A proline in one of the helices of L-aspartate dehydrogenase from Acinetobacter baumannii lies beneath both CDR1 and CDR3 of the starting nanobody. Every structure and binding outcome described here is computed rather than measured.

Target sequence: MKKLMMIGFGAMAAEVYAHLPQDLQLKWIVVPSRSIEKVQSQVSSDIQVISDIEQCDGTPDYVIEVAGQAAVKEHAQKVLAKGWTIGLISVGTLADSEFLVQLKQTAEKNDAHLHLLAGAIAGIDGISAAKEGGLQKVTYKGCKSPKSWKGSYAEQLVDLDHVSEPTVFFTGTAREAAMKFPANANVAATIALAGLGMDETMVELTVDPTINKNKHTIVAEGGFGQMTIELVGVPLPSNPKTSTLAALSVIRACRNSVEAIQI

Starting nanobody: QVQLVESGGGLVQAGGSLRLSCAASGSTDSIDVMGWYRQAPGKERELVAAIMLVTGSTYYADSVKGRFTISRDNAKNTVYLQMNSLKPEDTAVYYCAAQSAEDDRMYWGQGTQVTVSS

Predicted starting complex, target first:
Amino acid sequence: MKKLMMIGFGAMAAEVYAHLPQDLQLKWIVVPSRSIEKVQSQVSSDIQVISDIEQCDGTPDYVIEVAGQAAVKEHAQKVLAKGWTIGLISVGTLADSEFLVQLKQTAEKNDAHLHLLAGAIAGIDGISAAKEGGLQKVTYKGCKSPKSWKGSYAEQLVDLDHVSEPTVFFTGTAREAAMKFPANANVAATIALAGLGMDETMVELTVDPTINKNKHTIVAEGGFGQMTIELVGVPLPSNPKTSTLAALSVIRACRNSVEAIQI
Amino acid sequence: QVQLVESGGGLVQAGGSLRLSCAASGSTDSIDVMGWYRQAPGKERELVAAIMLVTGSTYYADSVKGRFTISRDNAKNTVYLQMNSLKPEDTAVYYCAAQSAEDDRMYWGQGTQVTVSS
């Protein structure tokens, strides 16, 4: 029986907890101090609810982050300094190359490992593999309805009320896109880290009045040929702002931590 | 609701410096990115500099790299834009902006005029 530490206990974390593999037991939850009493009341007294990983009363076999970028900045280096392995869903913080270097050095020094999870997208393994044979171009295409773009920087670039056909209104680097459209920061960082980096990964954003579900498309070209991955995702029922696939990718990471065959 | 208050604009000679400030109030826990946009007469509003509040990661438009520096004081919910080596081309209304990463919701300040005389 392996022991899990979970950083965060919101809607995604609850979904992950409900679907943990039988051989992996949740033993520690890390949340802000203000949330400890509430979260402790929702879980078994056998689970230690803490606000700092230094308060952990044992040794986790795996750590999973499901809390957000602030939690990664607060806890990830401390986890790696303990020699522990951590899977991150909130990878947008790693667009900061100095922070990424710090985490890498800490992990190497302490024989720890950092797993970057795919989140709301797929094909990350293919992009990473393609890089070994020479990757020439990676483009992420985000497509949403006019209603979904309202209130964002898109209103400065396109007249959302008068779009009659699919229209590309933004083209830029992943770094620029993450700043102008920060809701895409985790997706942009994940694709960029697997491939060409934040400054060489291209982003196209499209408004399409004919769709009612968000669409993600990744196109990668290189020595291997060309790969296109298209995803039309659905929100997590318990939290409409979270992708179902993102929660499933965390569940997959948890299963891989205890399974003899890892895919 | 987020309210943004800018200060620090004005008239300056070419080669001079200005420091803009933007204080955020209200529901600031939801804000993930703050930055400065500018709009010159007859031009579209463009991003000048931005900072991710949690990570400290920054972005600068090519036209201002090396001359402008964005910084933050999270205790005061305030961001600053230090503008050095100002050029007449920097003349614009500068707007503070804040964004939520949850839904890309964007909040704007009222703007502050920066005028650089030759």

Numbering is sequential along each chain, not by an antibody scheme. That proline is the target's Pro182, and the nanobody also covers the neighbouring Met179 and Lys180 and a loop around Gly151. Each variant is made from, and compared with, the best design so far, the incumbent.

## Val54Ala

Variant Val54Ala is predicted to preserve affinity. In CDR2, valine rests against the target's Ala70 and Lys73; alanine keeps Ala70 and trades Lys73 for Gln69. The branched side chain seems dispensable, but with nothing gained, valine stays.

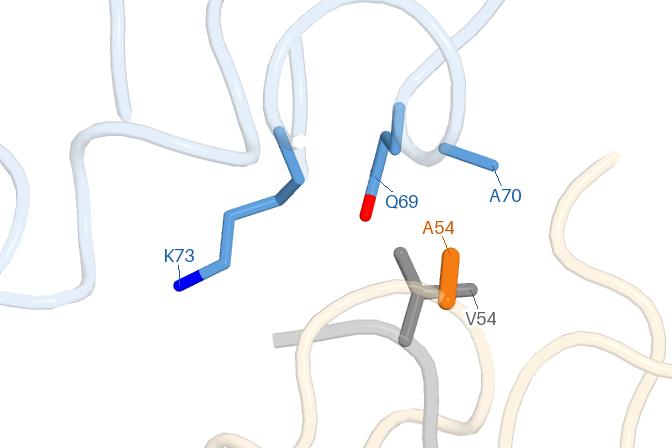
Val54Ala beside target Gln69, Ala70 and Lys73, with the old side chain gray, the new one orange and the target's residues blue. Throughout, dashed lines are the polar contacts of just the one model drawn; a bond that most other predictions lack is treated as absent in the text.

## Asp104Asn

Carrying Asp104Asn, the modelled complex appears more stable. Both CDR3 side chains contact the target's Phe181 and Ala183 and hydrogen-bond to the Ala183 backbone. Asparagine gives up Ser152 but adds a hydrogen bond to target Asn184. A neutral amide can donate as well as accept, and probably costs less to bury than a carboxylate. This variant becomes the incumbent.

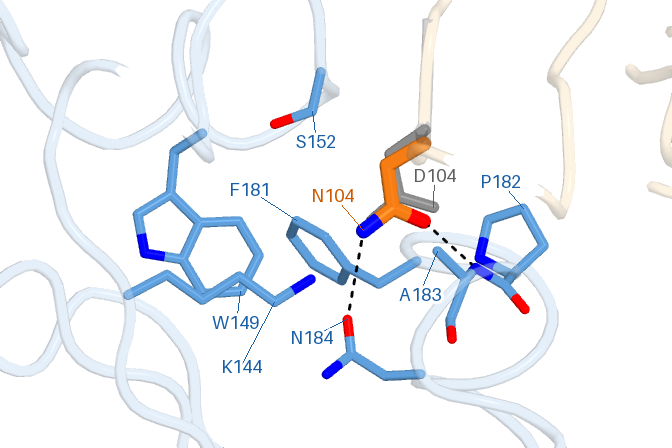
Asp104Asn among target residues including Ser152, Phe181, Ala183 and Asn184.

## Arg105Asn

Introducing Arg105Asn is expected to lower binding. Either CDR3 residue only grazes target Gly151, but next door the binder's Asn104 loses its contact with target Phe181 and its bond to Asn184. The cost may therefore be indirect, through the shape of the loop. Arginine stays.

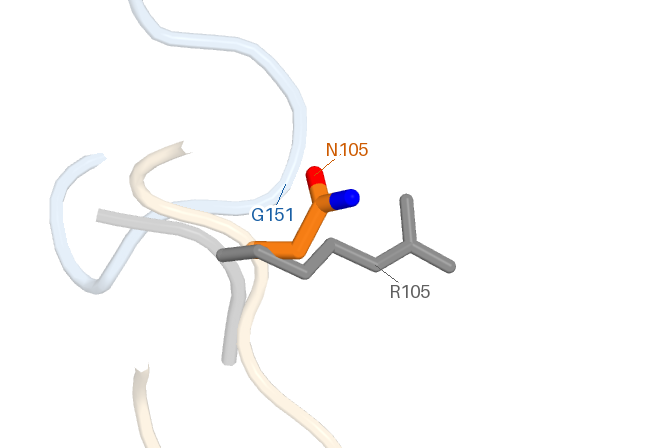
Arg105Asn near target Gly151.

## Glu102Asp

The Glu102Asp variant, modelled with the target, seems no different as a binder. In the incumbent, this CDR3 glutamate lies against target Lys241 without a salt bridge. Aspartate forms one, and the binder's Thr55 picks up target Lys73, yet neither brings a net gain. Either acid appears acceptable, and glutamate is retained.

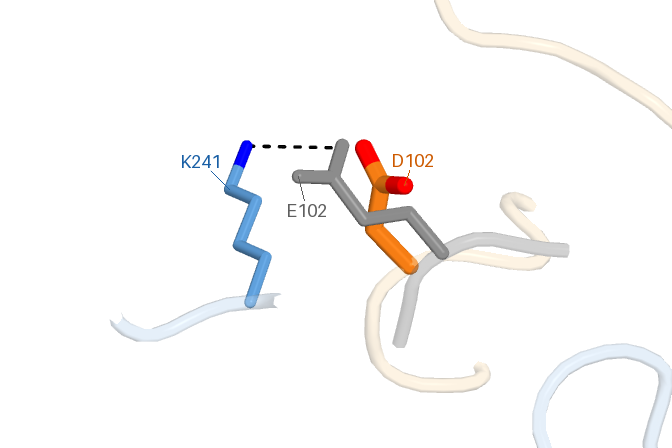
Glu102Asp next to target Lys241.

## Arg105Lys

The computed verdict on Arg105Lys is that it is inconsequential. Where arginine brushes target Gly151, lysine hydrogen-bonds to the backbone of Lys150, while the binder's Glu102 slips off target Lys241. Set against the asparagine result, this suggests that a long, basic side chain suits the position. The incumbent stands.

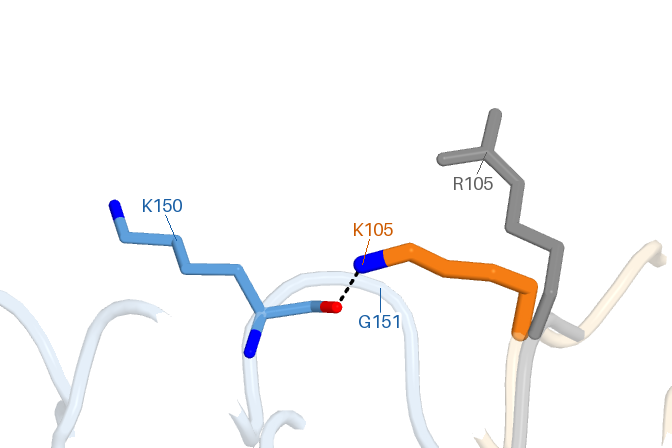
Arg105Lys beside target Lys150 and Gly151.

## Ala101Tyr

When Ala101Tyr is applied, predicted binding weakens sharply. The CDR3 alanine sits directly against target Pro182, whereas the tyrosine variant cannot be placed reliably, so it has no contacts to interpret. Most likely the ring has no room, and it is rejected.

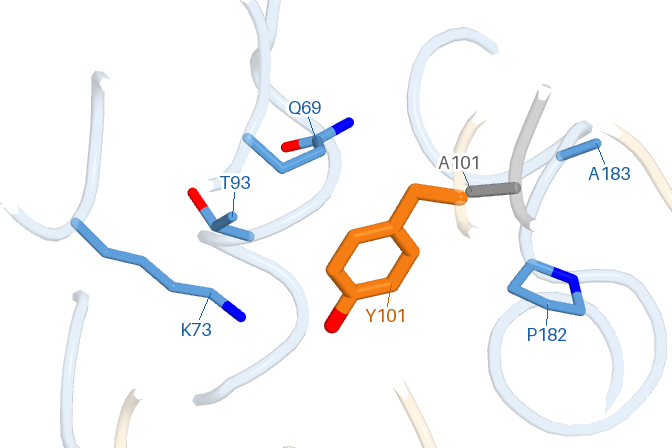
Ala101Tyr with target Gln69, Lys73, Thr93, Pro182 and Ala183.

## Ala101Gly

Variant Ala101Gly is predicted to enhance affinity. Without the methyl group, firm contact with target Pro182 becomes a light touch on Pro182 and Ala183. Contacts alone do not explain the gain; glycine may relieve crowding or allow a more comfortable backbone conformation. It joins Asn104 in the incumbent.

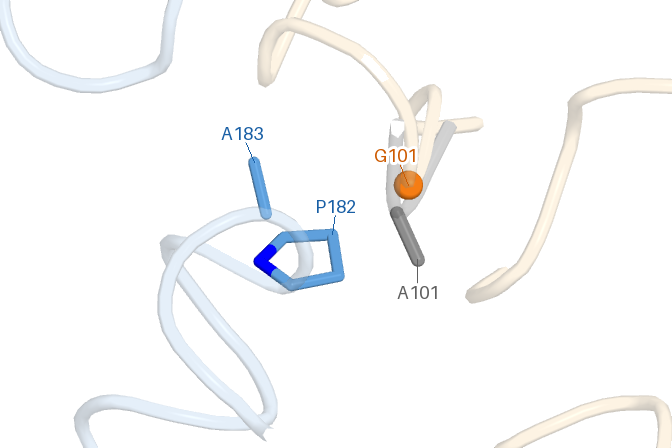
Ala101Gly beside target Pro182 and Ala183.

## Gln99Ser

With Gln99Ser, the computed complex looks more stable. This CDR3 glutamine contacts target Lys180 and Pro182 and hydrogen-bonds to the Lys180 backbone. Serine keeps only Pro182, while the binder's framework Trp108 gains target Tyr153. A shorter side chain may let the surfaces settle together, outweighing the lost bond. Serine is carried forward.

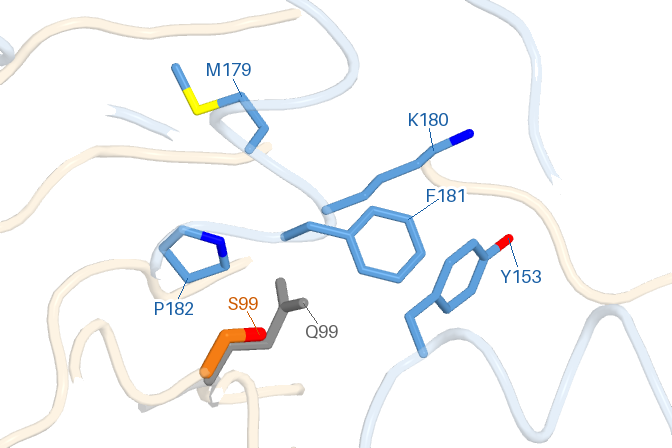
Gln99Ser with target Tyr153 and the stretch from Met179 to Pro182.

## Asp103Trp

Introducing Asp103Trp is expected to lower binding greatly. The CDR3 aspartate only skims target Ser148 and Ala183, and tryptophan lies against Lys241 instead. That new contact does not explain the loss; perhaps the loop needs a small or acidic residue here. Aspartate stays.

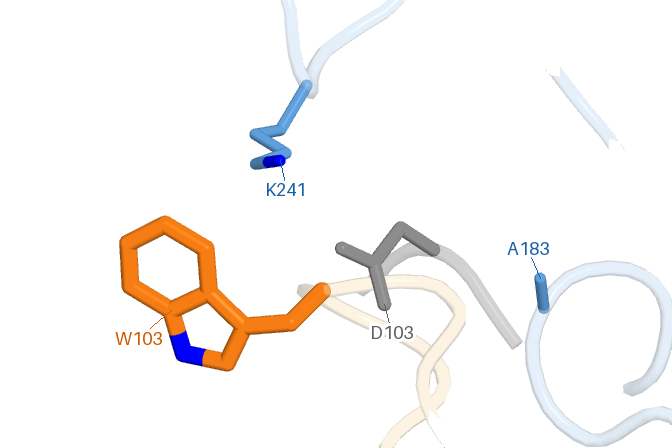
Asp103Trp near target Ala183 and Lys241.

## Asp32Tyr

Modelled in complex, Asp32Tyr is seemingly a much weaker binder. In CDR1, aspartate lightly touches target Gln69 and Pro182, and tyrosine retains only the marginal Pro182 contact. So small a difference hardly accounts for the drop, which could reflect added bulk or lost charge. The mutation is discarded.

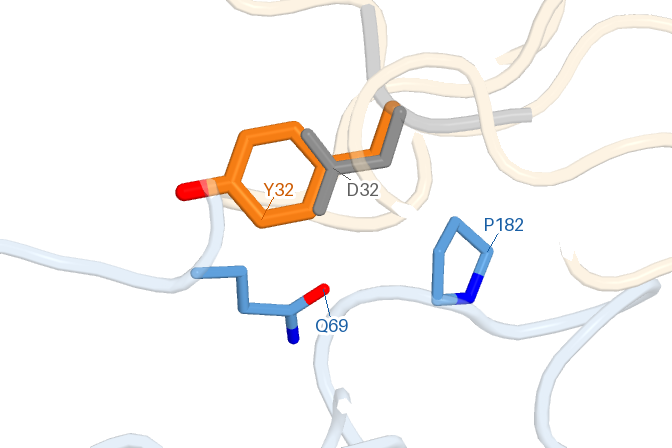
Asp32Tyr near target Gln69 and Pro182.

## Gly101Ile

Gly101Ile comes out of the prediction as strongly detrimental. Isoleucine makes more contact than glycine, pressing against target Gln69 and Pro182 and forming a backbone-to-backbone hydrogen bond with Ala183. The binder's Arg45 also reaches target Tyr153 and Gln156. However, binder Val33 loses target Met179, and binder Glu102 loses the salt bridge it makes with target Lys241 in this incumbent. Bulk here apparently shifts the nanobody, consistent with the tyrosine result. Glycine remains.

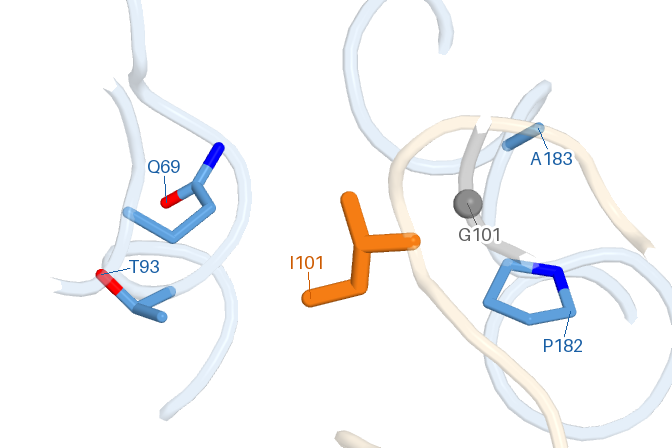
Gly101Ile with target Gln69, Thr93, Pro182 and Ala183.

## Met52Leu

With Met52Leu in place, the modelled association weakens. The CDR2 methionine spans target Ala178 and Met179, whereas leucine reaches only Met179. Both are hydrophobic, so the longer, more flexible chain probably just fits this helix better, and it is kept.

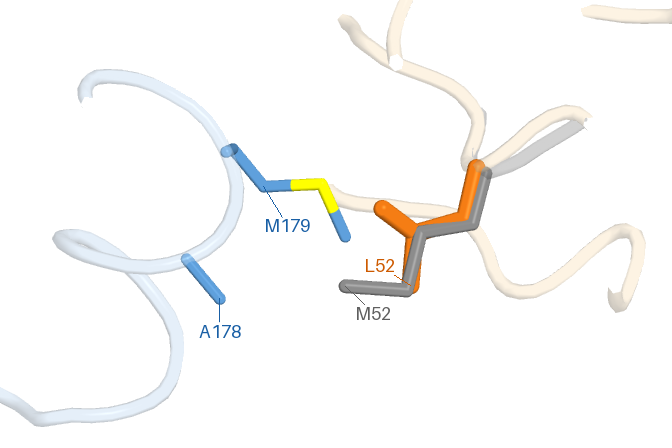
Met52Leu against target Ala178 and Met179.

## Asn104Phe

Variant Asn104Phe is predicted to lower affinity severely. No trustworthy binding arrangement emerges for it. Phenylalanine cannot reproduce the amide's hydrogen bonding around target Ala183 and Asn184, and is probably too large for the space beside Phe181. Asparagine stays.

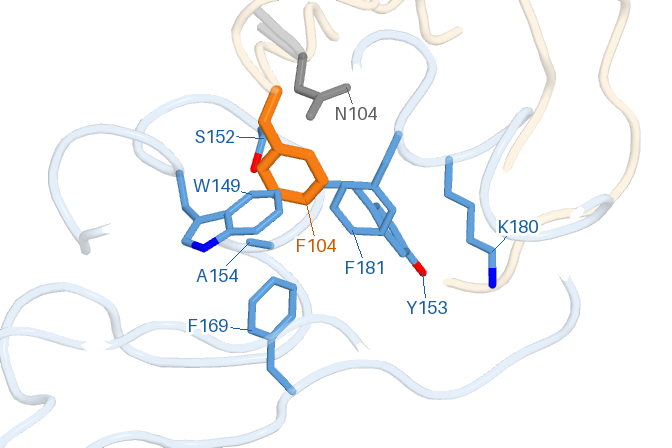
Asn104Phe laid onto the earlier design's pose, among target residues including Trp149, Ser152, Tyr153 and Phe181.

## Tyr59Leu

Carrying Tyr59Leu, the modelled complex appears far less stable. Leucine keeps this CDR2 tyrosine's partners, target Glu176 and Met179, but CDR3 rearranges. The salt bridge to target Lys241 passes from binder Glu102 to Asp103, and binder Asn104 loses target Phe181 and its Ala183 backbone bond, bonding to the Ser148 backbone instead. The broad ring may help set the orientation of the whole nanobody, and it is retained.

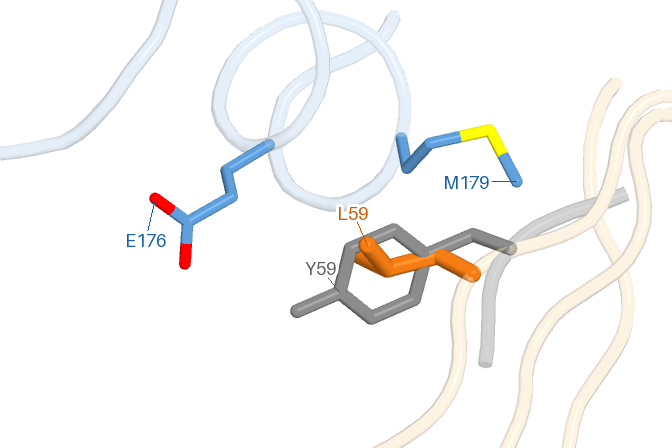
Tyr59Leu against target Glu176 and Met179.

## Ser99Ala

Introducing Ser99Ala should leave predicted binding intact. Both residues rest on target Pro182, which suggests that serine's advantage over glutamine comes from its size and not its hydroxyl. The incumbent keeps serine.

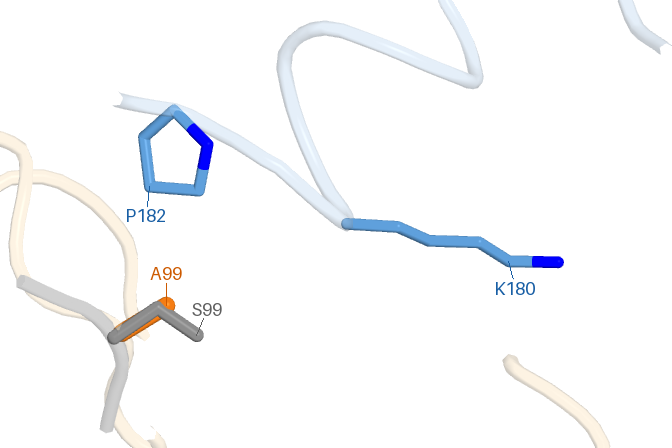
Ser99Ala beside target Lys180 and Pro182.

## Met106Trp

Modelled with the target, Met106Trp seems a far weaker binder. This CDR3 methionine lies along target Ser152 and Tyr153, with its backbone hydrogen-bonded to that of Gly151. The tryptophan variant finds no dependable placement, plausibly because a rigid indole disrupts that close backbone pairing. Methionine stays.

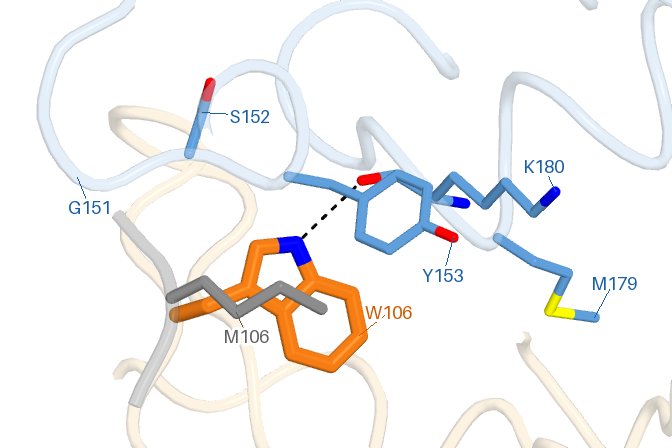
Met106Trp with target Gly151, Ser152, Tyr153, Met179 and Lys180.

## The resulting design

The best design is Gln99Ser/Ala101Gly/Asp104Asn. It is predicted to bind far better than the starting nanobody, although its modelled interface is only moderately certain.

Final sequence: QVQLVESGGGLVQAGGSLRLSCAASGSTDSIDVMGWYRQAPGKERELVAAIMLVTGSTYYADSVKGRFTISRDNAKNTVYLQMNSLKPEDTAVYYCAASSGEDNRMYWGQGTQVTVSS

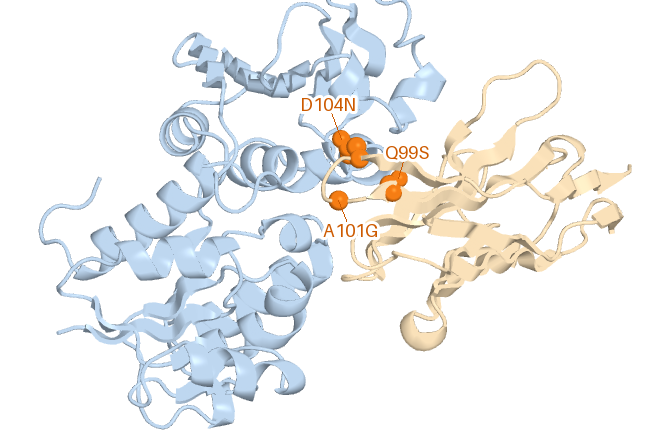
The whole final complex, with the target pale blue, the binder pale orange and the side chains that differ from the start as orange spheres.

## What this target wants

The predictions favor a CDR3 that stays compact over the target's Pro182: serine or alanine at binder position 99, and glycine at 101. At 104 they favor a neutral amide that hydrogen-bonds to target Ala183 and Asn184. Either acid at binder 102 suits target Lys241, and arginine or lysine serves at 105.

Around this, the favored design covers target Met179 with binder Val33, Ala50, Met52 and Tyr59, and leucine is a poor substitute for either of the last two. Binder Met106 holds the target's Gly151 loop, while the untested framework residues Tyr37 and Trp108 flank target Tyr153. Binder position 54 tolerates trimming to alanine.

Above all, the predictions argue against added bulk: large hydrophobic residues at binder positions 32, 101, 103, 104 and 106 all fare much worse, even where they create new contacts.